Substitutions in a nanobody against a DUF488 protein

The target is a DUF488 domain-containing protein from Nitrospirota.

Target sequence: MRLITRSFDNIPPEDQGYTVYAISTTKPQRYRDVTILWLFVPTYDAQIEYNKTKDSNKLNERMITILKHRASAIEDWVKSNSNAKICLVCWENLASCHRKLVADAIREAGEKAGVSVIVDIG

Starting nanobody, numbered sequentially along the chain: QVQLVESGGGLVRTGGSLRLSCAASGSSSSFSLFKWYRQAPGLQREWIATIEDVDKIYYASSVEGRFTGSRENEETVYLYLNNLEPEDTAVYYCEVLDAVSNKFYWGQGTQVTVSS

The two are predicted to dock like this:
Amino acid sequence: MRLITRSFDNIPPEDQGYTVYAISTTKPQRYRDVTILWLFVPTYDAQIEYNKTKDSNKLNERMITILKHRASAIEDWVKSNSNAKICLVCWENLASCHRKLVADAIREAGEKAGVSVIVDIG
Amino acid sequence: QVQLVESGGGLVRTGGSLRLSCAASGSSSSFSLFKWYRQAPGLQREWIATIEDVDKIYYASSVEGRFTGSRENEETVYLYLNNLEPEDTAVYYCEVLDAVSNKFYWGQGTQVTVSS
């Protein structure tokens, strides 16, 4: 698997062959048709808490736990995408986007599954 | 092909209890994010609970303290309905994410009827 993470403003050109997924429930208007990858979206209550507090550190703590709870499903997803080129996108501000945590969880799942995962976090 | 089957509904008196079951099946599937909903006649479907994994269960305020979710394994979840009231009468539905296909699936529902 080749995995990159980007902001919505840095989506690679289509001819590079990446399948693009959003890992946020909100998207810029020009990217409203980008498919959401629901496995990596924060829980509803985590989203509500973040919207009220704007506390990125708390959201990241919640996301670490959420991704651990989803670890078995992430491993199965990695096995099913072992030969894929995937770009995960969220908003430009890393504090409001959990894409590094998701990339780390995918890398860990790849190690457990015996799947090579090449990661470029951007 | 994903199939999702709810069971365990029935007729019970006020103050009674039921256990609902939701069983997911499908080849080349991985099930995550189980949710329970209910729909009473003439009303909109209401979210009740989300069972994300073994230890992470979220409840709607309308049922918190009375209903308890649990996950037996990757394919099966339960909803324990306690201290039932006539207002809990509804068809209860399960929803699941298949993480492999990135699609949500719904069961056909199980009827719960609470008599006074």
């Amino acid at each position: 698997m080749r995995l990159i993470t980007r902001s919505f403003d840095n989506i690679p050109p289509e001819d590079q062959g990446y399948t693009v997924y959003a890992i946020s429930t909100t998207k810029p208007q020009r990217y409203r048709d980008v498919t959401i990858l629901w496995l990596f979206v924060p829980t509803y209550d985590a989203q509500i808490e973040y919207n009220k507090t704007k506390d990125s550190n708390k959201l990241n703590e919640r996301m670490i736990t959420i991704l651990k709870h989803r670890a078995s499903a992430i491993e199965d997803w990695v096995k099913s995408n072992s030969n894929a080129k995937i770009c995960l996108v969220c908003w430009e501000n890393l504090a409001s986007c959990h894409r590094k945590l998701v990339a780390d969880a995918i890398r860990e799942a790849g190690e457990k599954a015996g799947v090579s995962v090449i990661v470029d976090i951007g | 092909q994903v199939q999702l089957v709810e069971s365990g509904g029935g007729l019970v008196r006020t103050g009674g209890s039921l256990r609902l079951s939701c069983a997911a099946s499908g080849s080349s599937s991985s099930f995550s994010l189980f949710k329970w909903y209910r729909q009473a006649p003439g009303l909109q479907r209401e979210w009740i609970a989300t069972i994300e994994d073994v230890d992470k269960i979220y409840y709607a305020s309308s049922v918190e303290g009375r209903f308890t979710g649990s996950r037996e394994n990757e394919e099966t979840v339960y909803l324990y309905l306690n201290n039932l009231e006539p207002e809990d009468t509804a068809v209860y539905y399960c929803e699941v994410l298949d993480a492999v296909s990135n699609k949500f699936y719904w069961g056909q529902g199980t009827q719960v009827t609470v008599s006074s």

All structures and binding outcomes here are computed predictions, with no measured affinities behind them.

What happens when K56A is made in CDR2 of the starting nanobody?

Result: The modelled interface improves, and this variant becomes the template, the running best on which further substitutions are made. K56 lies near the target's R62, which is also positive, whereas A56 rests against the target's H69. Elsewhere, binder L33, W47 and L97 gain contacts with target R70, Y44 and L39, respectively. A short, neutral side chain probably relieves repulsion and allows a closer fit.

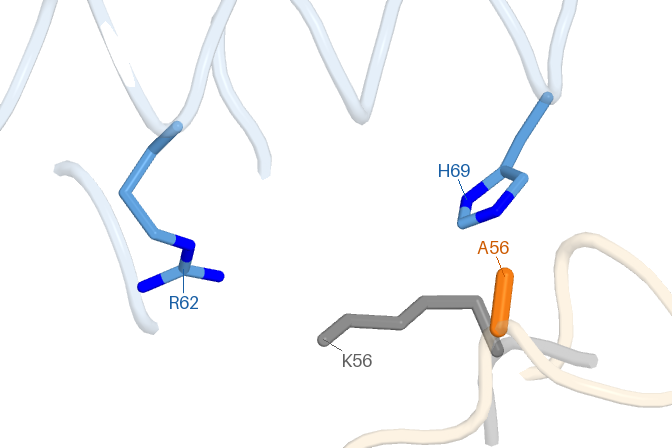
K56A near target R62 and H69, with the old side chain in gray, the new one in orange and target residues in blue. Throughout, dashed lines are the polar contacts of just the one model drawn; only those that persist from model to model count as bonds in the text.

How do S30R in CDR1 and N102V in CDR3 fare together?

Result: The pair scores far below the template and is dropped. S30 hydrogen-bonds to the target's helical D76, while N102 hydrogen-bonds to the backbone of target loop residues I36 and W38 and lies against L37. Valine's side chain cannot make such bonds, but the variant has no reliable pose, and this trial cannot separate the two substitutions.

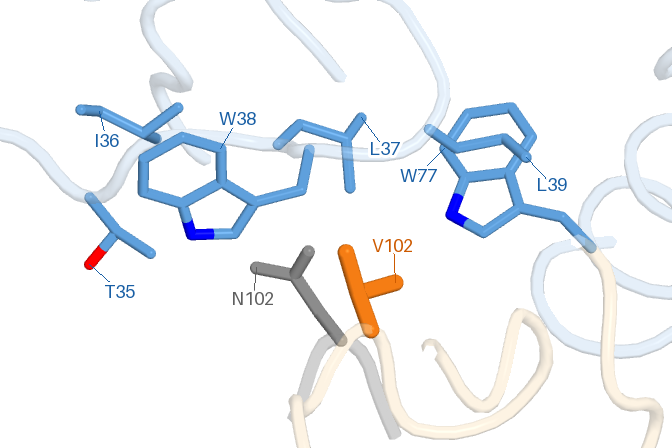
N102V laid onto the template's pose, with target T35 to L39 and W77.

What does Y58F do in CDR2?

Result: Predicted affinity is about the same, so Y58 stays. Tyrosine lies against the target's D45, and phenylalanine touches both Y44 and D45, while binder S30 picks up target A73. The tyrosine hydroxyl appears to contribute little.

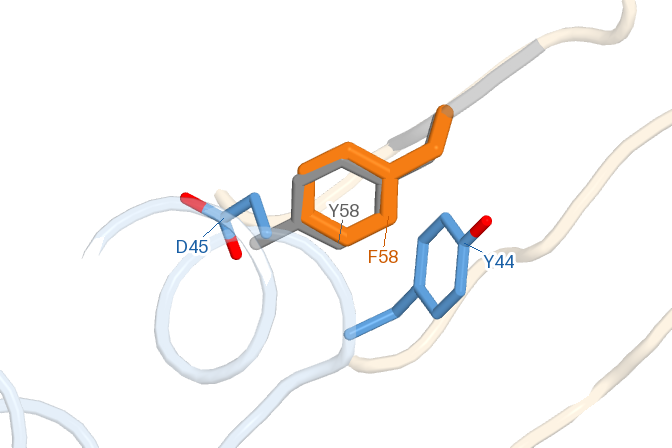
Y58F with target Y44 and D45, the template laid onto the new pose.

What is the effect of F104D in CDR3?

Result: It is predicted to impair binding severely and is not kept. F104 packs against the target's W38, whereas the aspartate variant cannot be placed with confidence. A small, charged group is probably a poor replacement for an aromatic ring beside tryptophan.

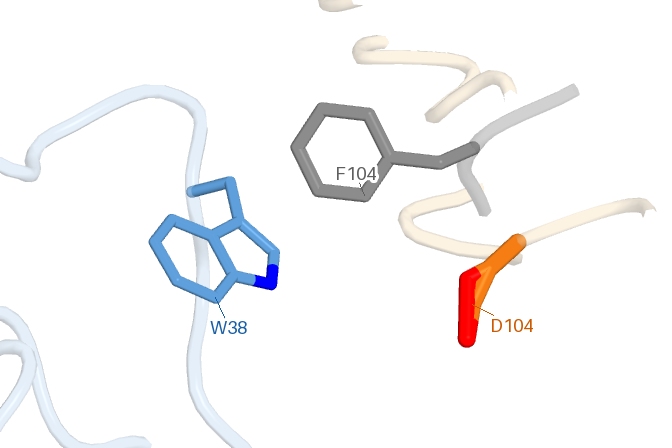
F104D beside target W38.

How does the nanobody respond to L33G in CDR1 with L97G in CDR3?

Result: The variant comes out far behind in the prediction and is set aside. L33 touches the target's R70, and L97 covers its W38 and L39. With glycines, no dependable pose emerges. Lost nonpolar packing or a more flexible backbone could be responsible, and neither position can be singled out.

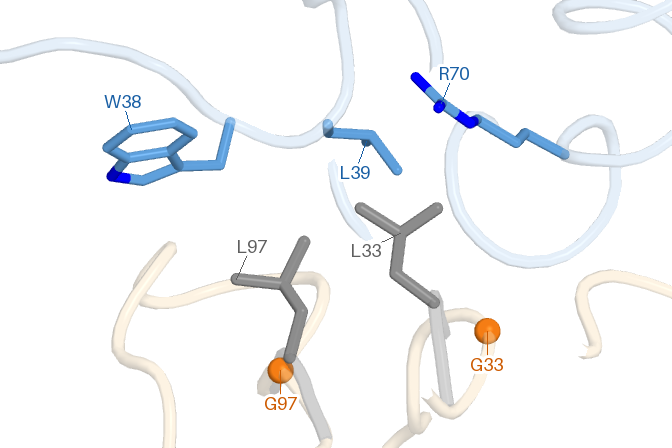
L33G and L97G laid onto the template's pose, with target W38, L39 and R70.

What follows from N102D in CDR3?

Result: Predicted affinity is much lower, with no trustworthy pose, and N102 stays. Aspartate has nearly the shape of asparagine, but it is charged and its side chain cannot donate a hydrogen bond. This suggests that the backbone of target I36 and W38 needs a neutral amide as its partner.

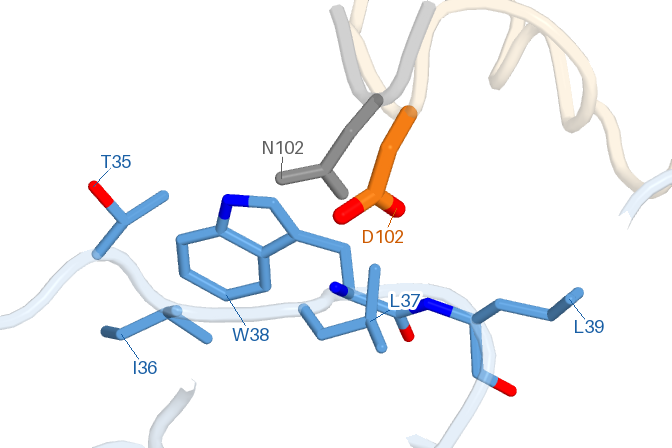
N102D laid onto the template's pose, beside target T35 to L39.

What comes of combining S30R in CDR1 with V54M in CDR2?

Result: The pair scores above the template and replaces it. R30 exchanges serine's hydrogen bond for a salt bridge to the target's D76, and also lies along S72 and A73. V54 has no consistent partner, but the longer M54 reaches the target's helical I66 and H69.

The pose shifts as well. The salt bridge to target R70 passes from binder E52 to D53, E52 hydrogen-bonds to the backbone of target Y44, and binder Y58 settles against Y44. Binder L33 and W47 lose their contacts with R70 and Y44. The gain cannot be assigned to either substitution alone, although arginine at 30 is evidently tolerated in this combination.

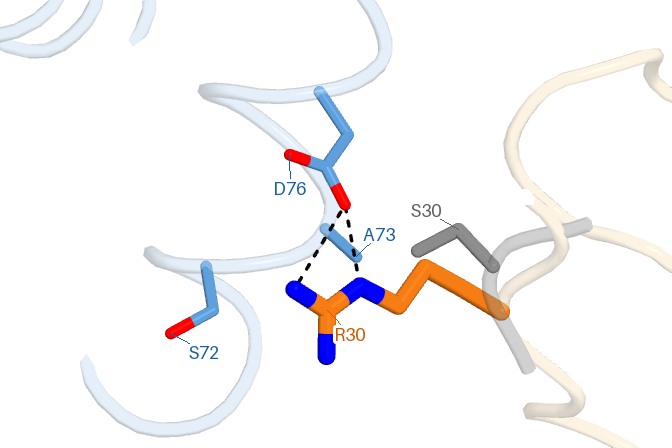
S30R with target S72, A73 and D76.

What happens with R30H at the same CDR1 position?

Result: The substitution is predicted to improve binding and joins the template. Histidine keeps arginine's contacts with target S72 and A73, and replaces the salt bridge to D76 with a hydrogen bond and packing. A compact ring may fit this helix surface better than a long, flexible chain, even without a full positive charge.

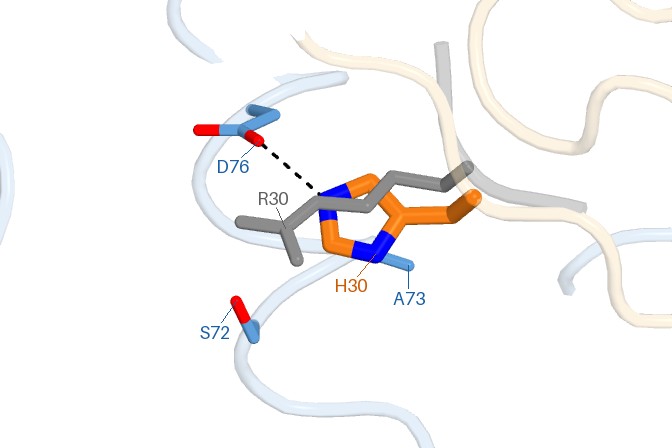
R30H with target S72, A73 and D76.

How does A99L in CDR3 compare?

Result: It scores level with the template, which keeps A99. Alanine only grazes the target's L39, while leucine packs against both W38 and L39. Binder L33, Y58 and V100 also gain contacts with target W38, the D45 backbone and A73, respectively. The contacts do not explain why these additions bring no benefit.

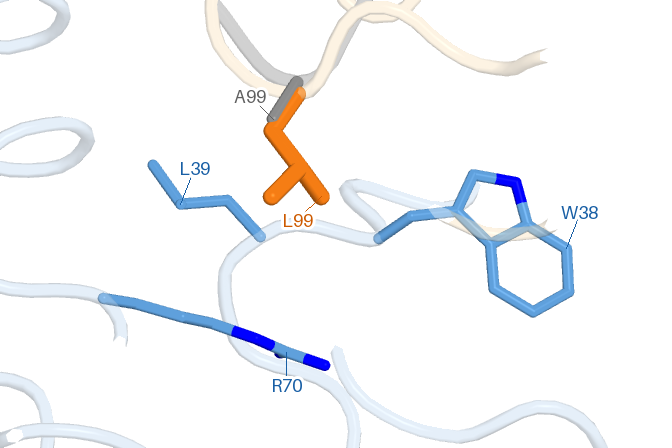
A99L with target W38, L39 and R70.

What does Y58M do in CDR2?

Result: The modelled interface is neither better nor worse, and Y58 remains. Methionine lies against the target's Y44 just as tyrosine does, while binder L33 and A56 gain contacts with target W38 and T43. Taken with Y58F, this suggests that a sizeable, largely nonpolar side chain is enough here, aromatic or not.

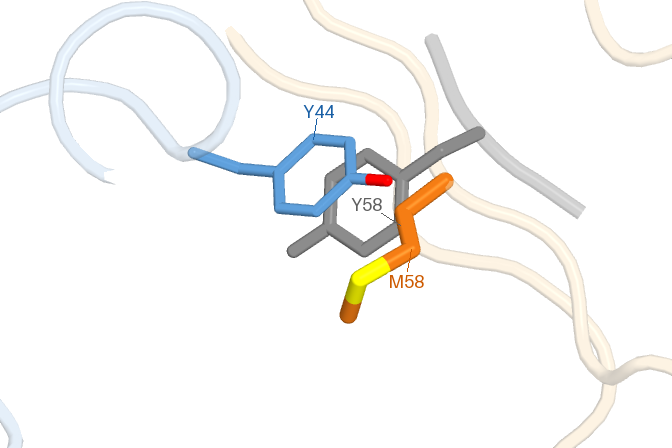
Y58M beside target Y44.

What is the effect of A56L in CDR2?

Result: Predicted affinity is lower, so alanine stays. In the current pose A56 just brushes the target's T43 and D45. Leucine presses against both, and binder M54 loses its contact with target T65. Bulk beside these polar residues may nudge CDR2 out of place, consistent with alanine also scoring above lysine.

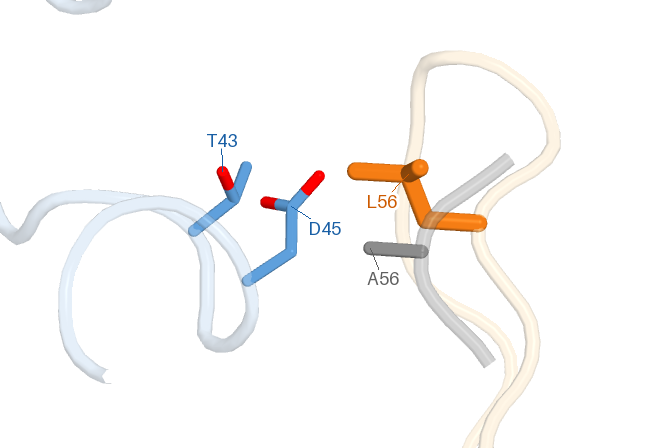
A56L with target T43 and D45.

How do the neighboring CDR2 substitutions D53T and M54P fare?

Result: The modelled interface deteriorates sharply, and both are discarded. D53 touches the target's H69 and forms a salt bridge with R70, while M54 spans T65, I66 and H69. Neither threonine nor proline keeps a stable contact, and new interactions between binder Y58 and target D45 do not compensate. Losing this grip on the helix is the likely cause, though each substitution's share is unknown.

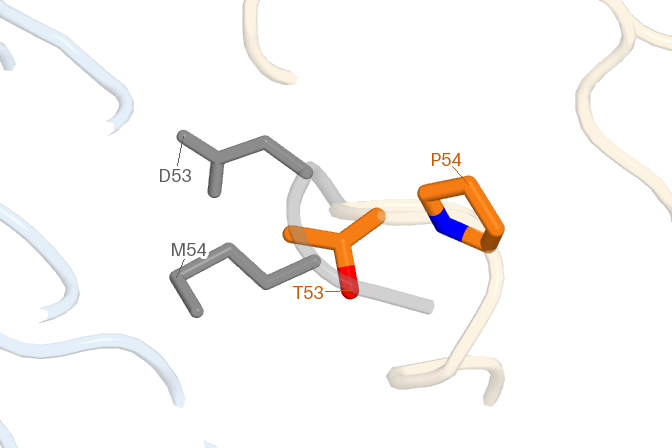
D53T and M54P, with the template laid onto the new pose.

What happens when M54N is made alone in CDR2?

Result: The variant scores below the template and is not carried forward. Asparagine gives up methionine's contacts with target T65, I66 and H69, and instead touches and hydrogen-bonds to T43. The backbone of binder D53 gains a hydrogen bond to target H69, as does binder Y58 to the target's D45 backbone. These polar contacts seem worth less than a long, nonpolar side chain lying across the helix.

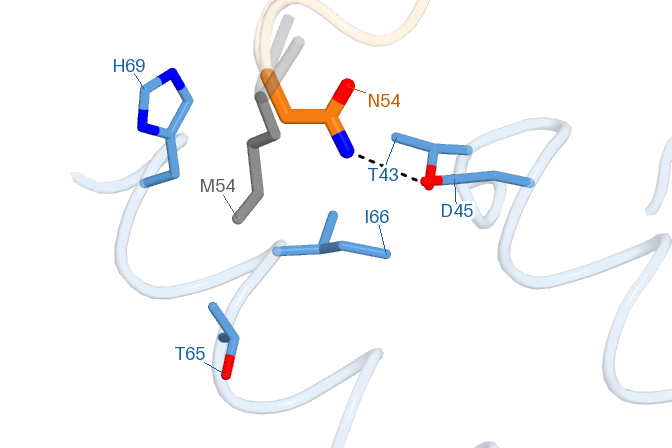
M54N with target T43, D45, T65, I66 and H69.

What does N102V in CDR3 do by itself?

Result: It comes out behind in the prediction, and asparagine is retained. Valine still touches the target's L37 but loses the hydrogen bonds to the I36 and W38 backbone. Binder E52 also loses target T43, while binder L33 and A56 gain contacts with W38 and T43. As with N102D, the missing amide is the likely explanation. Valine may therefore account for part of the earlier loss alongside S30R, although that template was different.

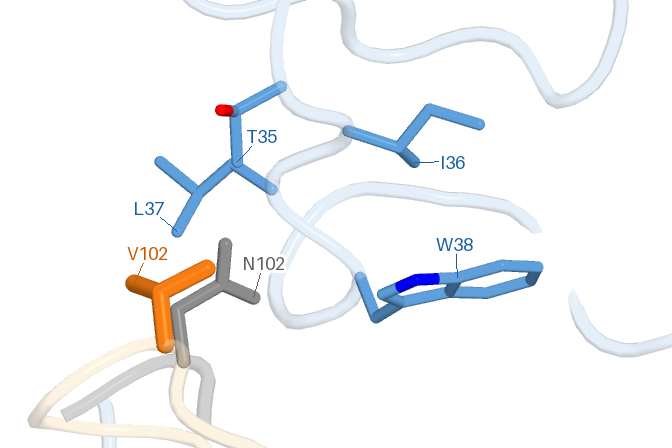
N102V beside target T35 to W38.

How does the nanobody respond to V100K in CDR3?

Result: Predicted affinity is far lower, so V100 stays. Valine sits against the target's D76. Lysine could in principle pair with that acid, but it forms no salt bridge and only skims target S80, while binder Y58 gains a contact with target D45. The site may need a compact side chain, though these modest contact changes do not fully explain so large a loss.

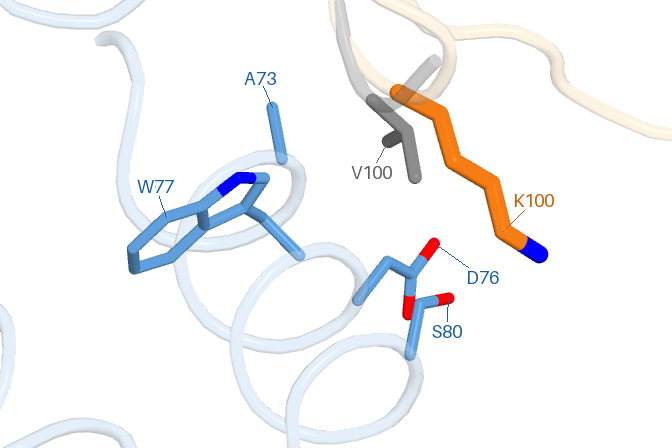
V100K with target A73, D76, W77 and S80.

What follows from D53N in CDR2?

Result: It is predicted to impair binding greatly and is rejected. The salt bridge to target R70 and the contact with H69 disappear, leaving asparagine in only faint contact with T43. Binder M54 also comes away from target T65, I66 and H69, although binder L33 gains target W38. Since the shape hardly changes, the negative charge probably holds this part of CDR2 on the helix, which also fits the result for D53T with M54P.

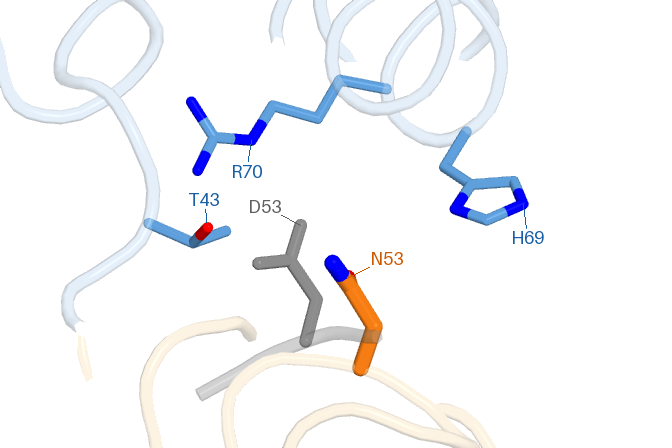
D53N with target T43, H69 and R70.

The best design overall is the template formed at R30H, which differs from the start by S30H, V54M and K56A. It scores far above the starting nanobody, and its interface is predicted with confidence.

Final sequence: QVQLVESGGGLVRTGGSLRLSCAASGSSSHFSLFKWYRQAPGLQREWIATIEDMDAIYYASSVEGRFTGSRENEETVYLYLNNLEPEDTAVYYCEVLDAVSNKFYWGQGTQVTVSS

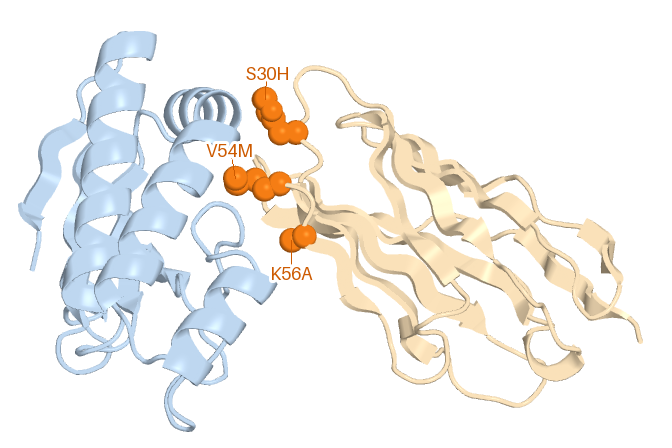
The whole final complex, with the target in pale blue, the nanobody in pale orange and the side chains that differ from the start as orange spheres.

Along the target's helical surface from T65 to D76, the predictions favor an acid at binder position 53 to pair with R70, and a long, nonpolar methionine at 54 across T65, I66 and H69. Around target D76, they favor a hydrogen-bonding histidine at 30 and a compact valine at 100.

On the target's loop from I36 to L39, they favor an asparagine at 102 to bond with the backbone and an aromatic residue at 104 against W38. L97 also packs on W38, though it is tested only together with L33. Near target T43 and Y44, binder E52 makes contacts whose value is untested, and position 56 does best small and neutral. Position 58 accepts tyrosine, phenylalanine or methionine, and 99 accepts alanine or leucine.

The predictions argue against neutralizing 53, shortening 54 to a polar residue, placing lysine or leucine at 56, putting lysine at 100, replacing the amide at 102, putting an acid at 104, or reducing both 33 and 97 to glycine.